Tuning a minibinder against a plasmid stabilization system protein

The target is a plasmid stabilization system protein from Alphaproteobacteria.

Target sequence: MNVNFTPQAIADLGEIHIRISQFDRNAADRVLSRIRQVIEIFESFPLLGREGGVEDTREFAISGLPYTIVYRILSPSDLDILTIVHQRKLYPPQED

Starting binder: NSEEEKDEEFNELVREAGSKFRELLKLLEKIEESDDPEERERLKEEYKNVEAEFTELIKKIIELRQ

In silico complex, binder last:
């Protein structure tokens, strides 16, 4: 499975990295290591994410982080990472 | 016209940032696999350099979006 990143996903990754690096450089590096591990998972197990709220998307919550990867399987051989979002944005609290 | 120039610049910056991101991931893998302290230090130094380049590209991308 080829894992590709859309322009939005690259921007999201960079913004997350910059934001965390301002407070904890080692944490920012660990986030990148975790994302590398998730990419490896998708190469072998692309269906591990749950079906998303938008048609033809899937969502994978990154273990230990408040971020979810939203992705789409384009073909038997191609997967696009569409965006990486904070979980609060995907599942806003109900009952405000 | 200016909007088209920004789109082309944005796409190029994203392409470059994606390349640097993949370099960072590869370096992290090499660091984790290396058993040689001198090689690990060299790889960590390279990681810091590529990380700075990645960060600069992301900052430019963010500025173009504003």
């Amino acid at each position: 499975m080829n894992v590709n990143f859309t322009p939005q996903a690259i921007a999201d990754l960079g913004e997350i990295h910059i934001r965390i690096s301002q407070f904890d450089r080692n944490a920012a590096d660990r986030v990148l290591s975790r994302i590398r591990q998730v990419i490896e998972i998708f190469e072998s197990f692309p269906l591990l994410g749950r079906e998303g709220g938008v048609e033809d998307t899937r969502e994978f919550a990154i273990s230990g982080l408040p971020y979810t990867i939203v992705y789409r399987i384009l073909s038997p051989s191609d997967l696009d990472i569409l965006t990486i979002v904070h979980q609060r944005k995907l599942y806003p609290p109900q009952e405000d | 016209n200016s909007e088209e120039e920004k789109d082309e610049e944005f796409n190029e910056l994203v392409r470059e940032a994606g390349s640097k991101f993949r370099e960072l991931l590869k370096l992290l893998e090499k660091i984790e696999e290396s058993d040689d302290p001198e090689e690990r230090e060299r790889l960590k130094e390279e990681y810091k350099n590529v990380e700075a380049e990645f960060t600069e590209l992301i900052k430019k991308i963010i500025e173009l979006r504003q």

All structures and binding effects described here come from computation, not from measurement.

What does F54->Y do? The binder's F54, on its second helix, lies against target G14.

Result: Predicted binding is about the same, so the starting design remains the running best. Tyrosine keeps the contact and hydrogen bonds to the G14 backbone, while binder R65 gains a salt bridge to target E15. Neither brings a clear benefit.

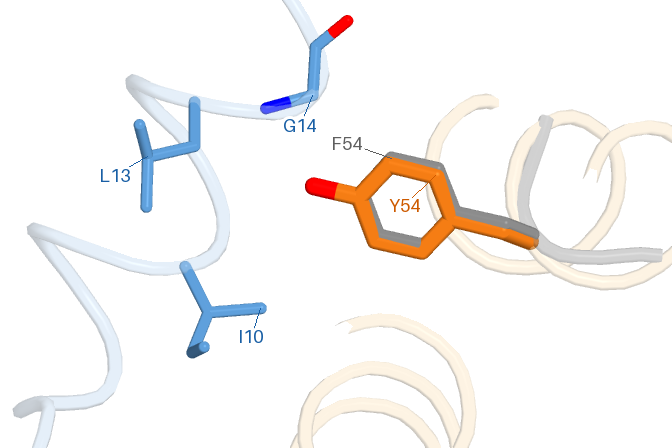
F54->Y beside target I10, L13 and G14, with the old side chain gray, the new one orange and target residues blue. Each close-up shows one of several predicted models, with close polar atoms joined by dashes; the discussion ignores those that don't recur across predictions.

How does E29->D/E51->D fare? Binder E29 touches target R36 near the like-charged E40. Binder E51 hydrogen bonds to target H17 and forms a salt bridge with R25.

Result: The pair is expected to hurt and is dropped. Binder D29 gains a salt bridge to target R36, but D51 loses the one to R25, and binder F10 leaves target P7. Aspartate may be too short at 51, though neither mutation is tested alone.

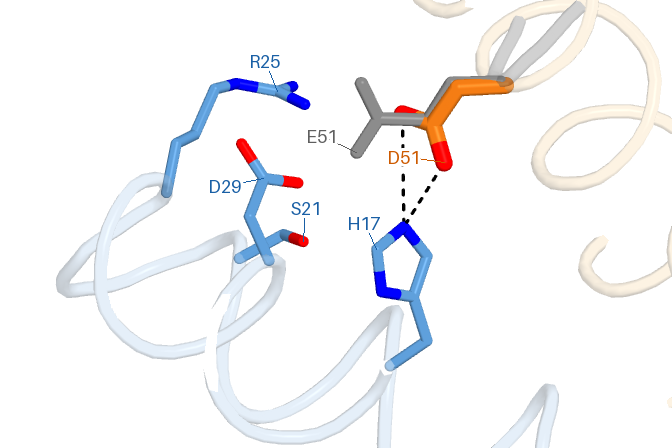
E51->D with target H17, S21, R25 and D29.

What about F10->N/L25->K? On the binder's first helix, F10 rests on target P7 and L25 on target R36.

Result: This is expected to be a much weaker binder, with no reliable placement on the target. Both mutations replace hydrophobic side chains with polar ones, and lysine would put a positive charge beside R36. Either could be responsible.

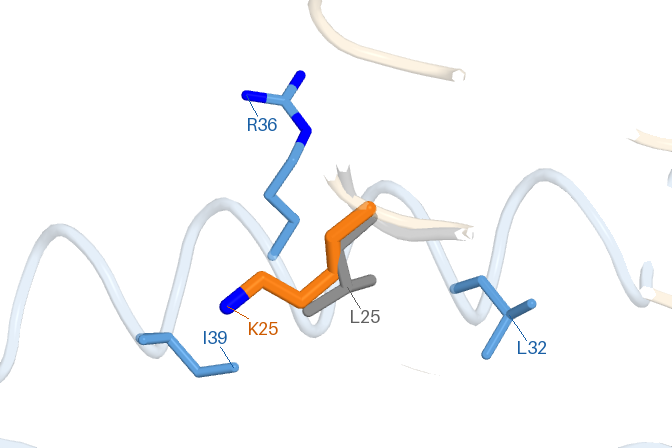
L25->K overlaid on the earlier design's pose, with target L32, R36 and I39.

What happens with L25->Q alone? The binder's leucine sits against target R36.

Result: The mutation is expected to hurt badly, leaving the binding mode uncertain. Arginine has a hydrocarbon stem beneath its charged tip, and leucine probably covers that stem better than a polar amide can.

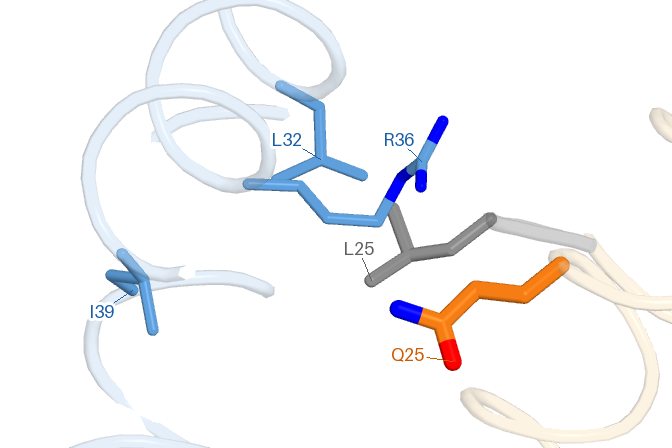
L25->Q with target L32, R36 and I39.

And L25->V, which puts a smaller hydrophobic residue at the same contact with target R36?

Result: A far weaker binder is expected, again without a dependable pose. Hydrophobicity alone seems insufficient. Valine is shorter and less comfortable in a helix, so leucine's reach and shape probably matter too.

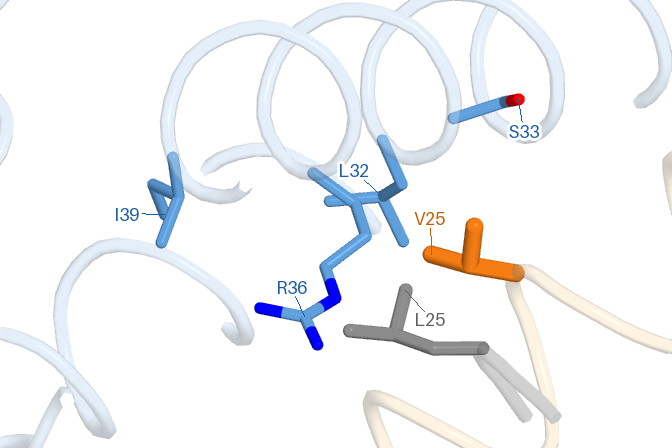
L25->V with target L32, S33, R36 and I39.

What comes of I58->N/R65->Y? Binder I58 nestles among target I10, G14 and I18, while R65 only grazes target Q8.

Result: Together they are expected to hurt greatly, and the complex cannot be modelled with confidence. Asparagine in a hydrophobic patch is the likelier culprit, but the two effects cannot be separated.

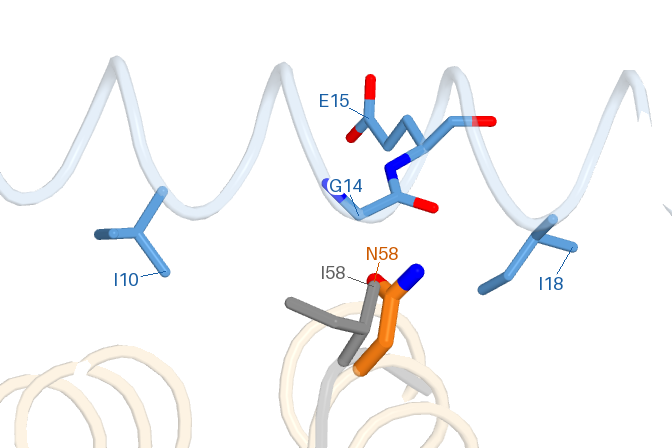
I58->N overlaid on the earlier design's pose, with target I10, G14, E15 and I18.

How about E29->Y/Y47->R? Binder E29 lies against target R36, and binder Y47 touches and hydrogen bonds to target D29.

Result: Binding is expected to be much weaker, and no trustworthy pose emerges. Arginine could in principle pair with the target's aspartate, but losing the ring at 47, or adding bulk at 29, may cost more.

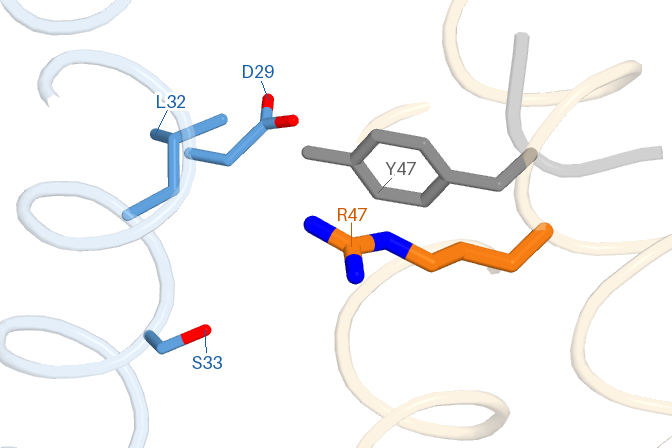
Y47->R with target D29, L32 and S33.

What is the effect of F54->H? The binder's phenyl ring covers target G14.

Result: Histidine is expected to hurt severely, with the binder's position left unresolved. Glycine has no side chain and leaves a flat spot on the target helix, which a smaller, more polar ring probably covers poorly.

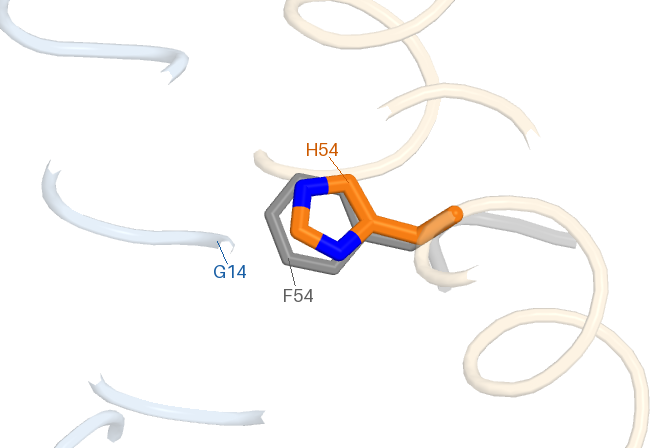
F54->H with target G14.

What does L28->F change? Binder L28, on the first helix, meets target L32 and S33.

Result: The expectation is a much weaker binder, lacking a well-defined pose. Phenylalanine is still hydrophobic, so its larger, rigid ring may simply not fit here.

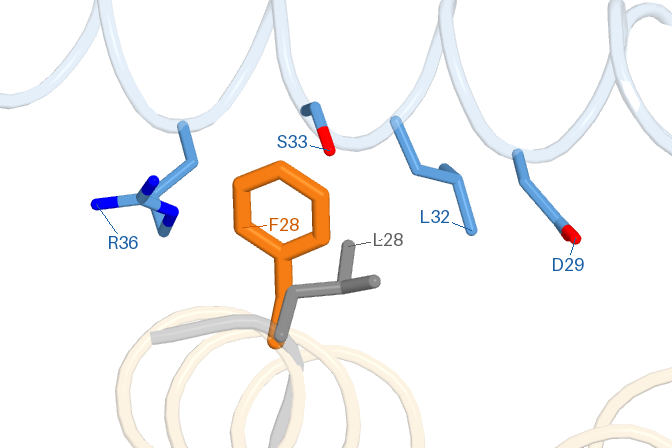
L28->F overlaid on the earlier design's pose, with target D29, L32, S33 and R36.

How does F10->Y compare? The binder's F10 leans on target P7.

Result: It is expected to make little difference and is not kept. Tyrosine only brushes P7, and binder R65 picks up a salt bridge to target E15. This contact appears to tolerate some loosening.

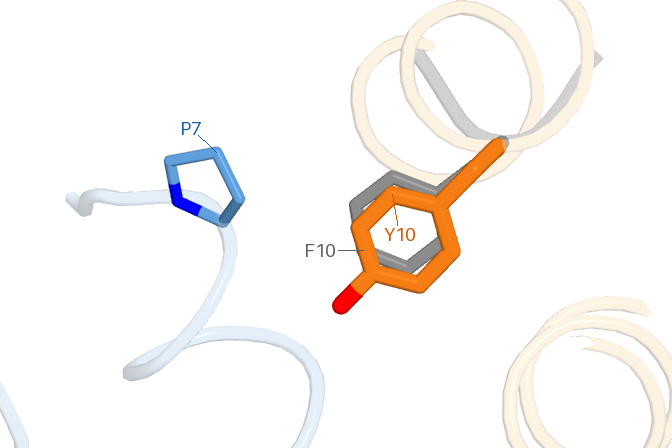
F10->Y with target P7.

What happens with G18->I? Binder G18, in the first helix, makes only glancing contact with target I10.

Result: This is expected to help greatly, and the design becomes the running best. The isoleucine presses against target F5 and I10. Binder F21 now reaches I10 too, while binder R22 lies against F5 and hydrogen bonds to the backbone of target V3. The new side chain likely fills a hydrophobic gap and lets its neighbors settle against the target's strand. Replacing glycine may also steady the helix.

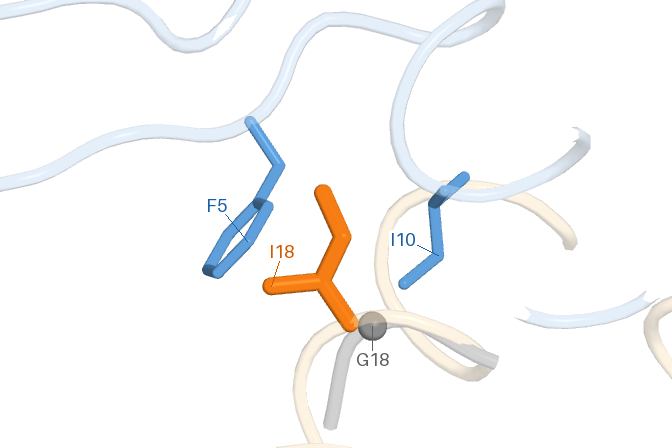
G18->I with target F5 and I10.

With that isoleucine in place, what does L24->H do? Binder L24 has just a faint contact with target L32.

Result: The design is expected to be a far weaker binder, and its docking is uncertain. So light a contact does not explain the loss. The leucine may help hold the binder's own helices together.

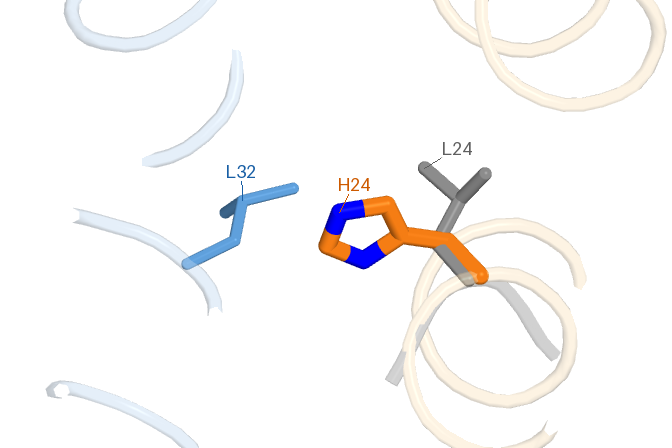
L24->H overlaid on the earlier design's pose, with target L32.

What about E51->Y/I62->M? Binder E51 makes polar bonds to target H17 and R25, and binder I62 rests against target E15.

Result: These mutations are expected to hurt considerably, with no convincing pose. Tyrosine cannot keep the salt bridge to R25, a plausible cause, although methionine may contribute.

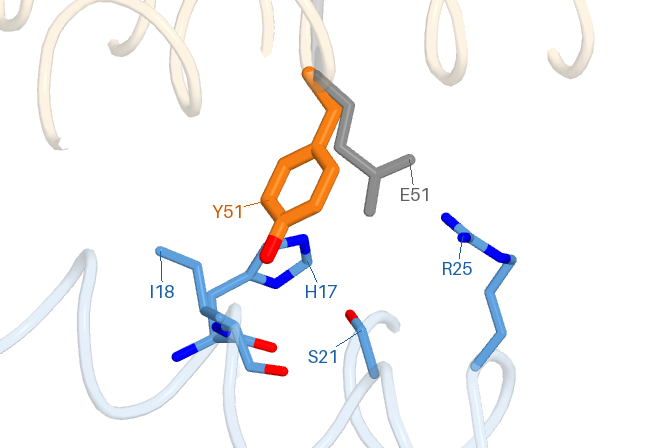
E51->Y overlaid on the earlier design's pose, with target H17, I18, S21 and R25.

Where does Y47->F lead? The binder's tyrosine hydrogen bonds to target D29.

Result: Binding is expected to stay much the same, and the running best keeps tyrosine. Phenylalanine gives up D29 and touches target L32 instead. The hydrogen bond seems dispensable, perhaps because the hydrophobic contact compensates.

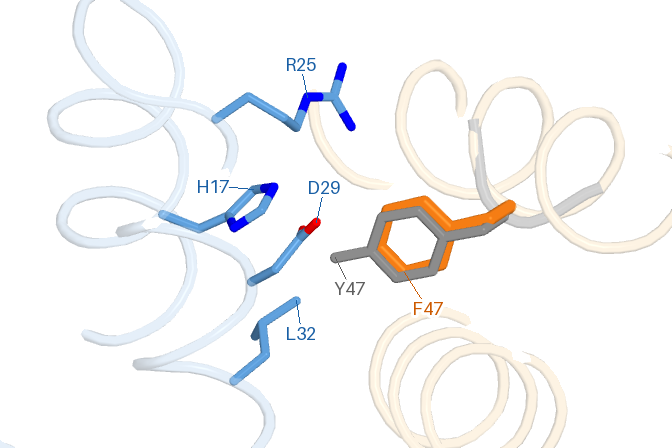
Y47->F with target H17, R25, D29 and L32.

How does F54->N fare? In the running best, binder F54 contacts both target I10 and G14.

Result: A much weaker binder is expected, without a settled placement. Alongside the tyrosine and histidine designs, this suggests that the position needs a large, mostly hydrophobic ring.

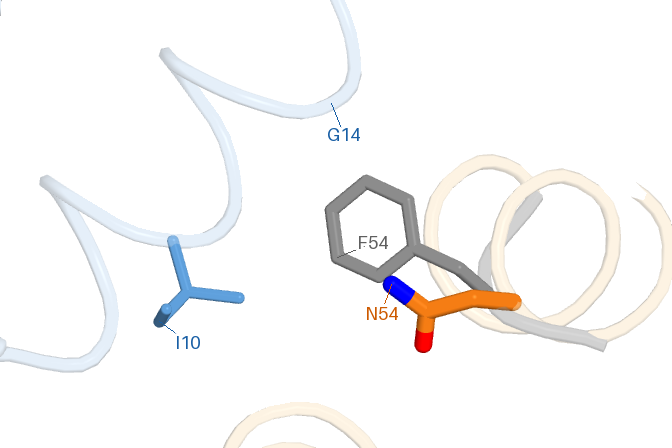
F54->N with target I10 and G14.

What does E29->K/K48->R do? Binder E29 touches target R36 and sits near the negative E40, while binder K48 is near the positive target R25.

Result: This is expected to be a stronger binder, and it takes over as the running best. K29 forms a salt bridge with target E40 and still touches R36. R48 lies along target R25 and forms a salt bridge with target D29. Each has a positive neighbor on the target, but the new pairings apparently outweigh the repulsion. Neither mutation can be credited alone.

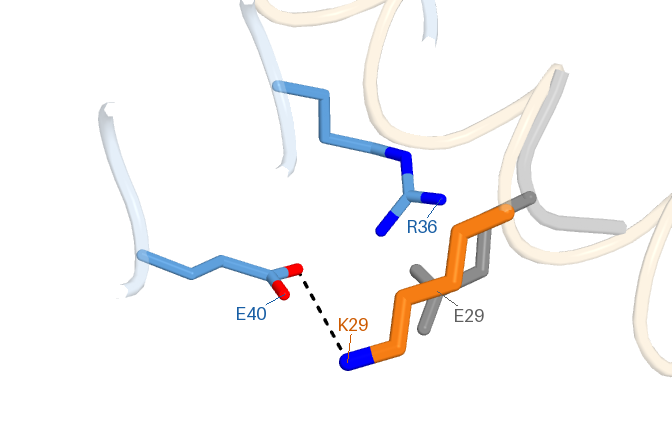
E29->K with target R36 and E40.

What about T55->V? Binder T55, on the second helix, contacts target I18.

Result: No real change in binding is expected, so threonine stays. Valine has nearly the same shape and keeps the contact, suggesting that the hydroxyl matters little.

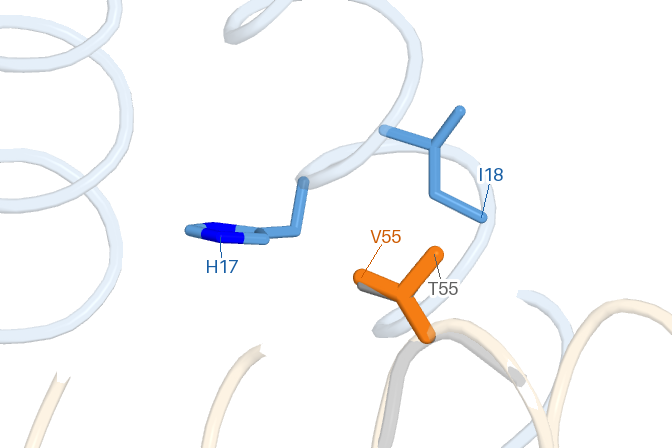
T55->V with target H17 and I18.

How does N1->M/I62->L compare? Binder N1, at the start of the chain, has no lasting target contact, and I62 lies against target E15.

Result: The pair is expected to be roughly neutral and is not adopted. Methionine makes no lasting contact either, and leucine preserves the one with E15, probably by offering a similar surface.

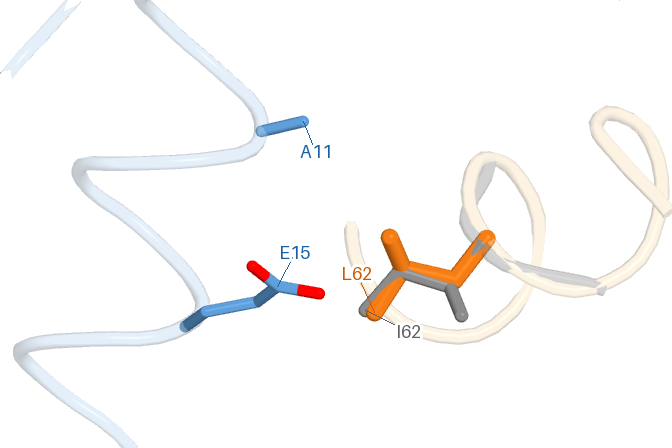
I62->L with target A11 and E15.

What happens with E12->I? Binder E12, on the first helix, does not consistently touch the target.

Result: It is expected to neither help nor hurt appreciably, and the running best stands. Isoleucine also stays clear of the target, so the added hydrophobic surface presumably has nothing to engage.

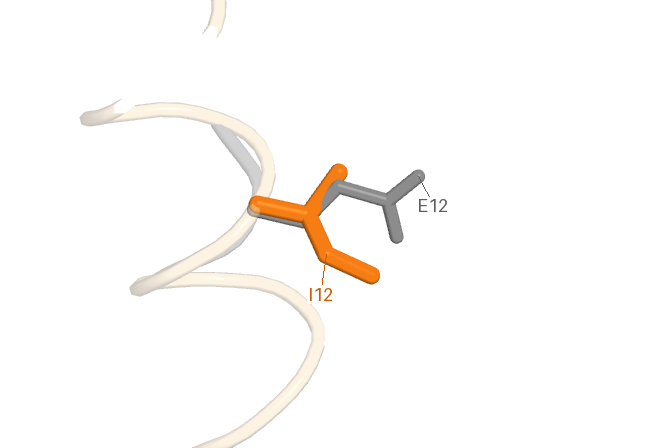
E12->I, with no target residue near enough to be drawn.

The best design overall carries G18->I/E29->K/K48->R. It is expected to be a much stronger binder than the starting design, and its interface is modelled with confidence.

Final binder: NSEEEKDEEFNELVREAISKFRELLKLLKKIEESDDPEERERLKEEYRNVEAEFTELIKKIIELRQ

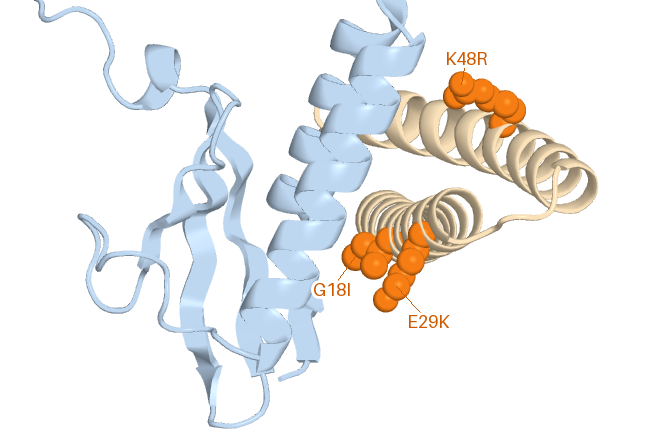
The final complex, with the target pale blue, the binder pale orange and the side chains that differ from the start as orange spheres.

For this target, the predictions favor a close-fitting hydrophobic center. On the binder's first helix, that means isoleucine at 18 against target F5 and I10, with F21 and R22 alongside, and leucines at 25 and 28 against target L32, S33 and R36. On the second helix, it means phenylalanine or tyrosine at 54 over target G14, and probably a hydrophobic residue at 58 among target I10, G14 and I18.

Around that center, the predictions favor charged side chains with partners in reach: binder K29 with target E40 and R48 with target D29, tested only together, and probably E51 with target H17 and R25. Binder positions 10, 47, 55 and 62 accept similar replacements. They argue against leaving glycine at 18, putting histidine at 24, polar or shorter residues at 25, a bulky ring at 28, or small polar residues at 54. Hydrophobic residues added away from the target bring no predicted gain.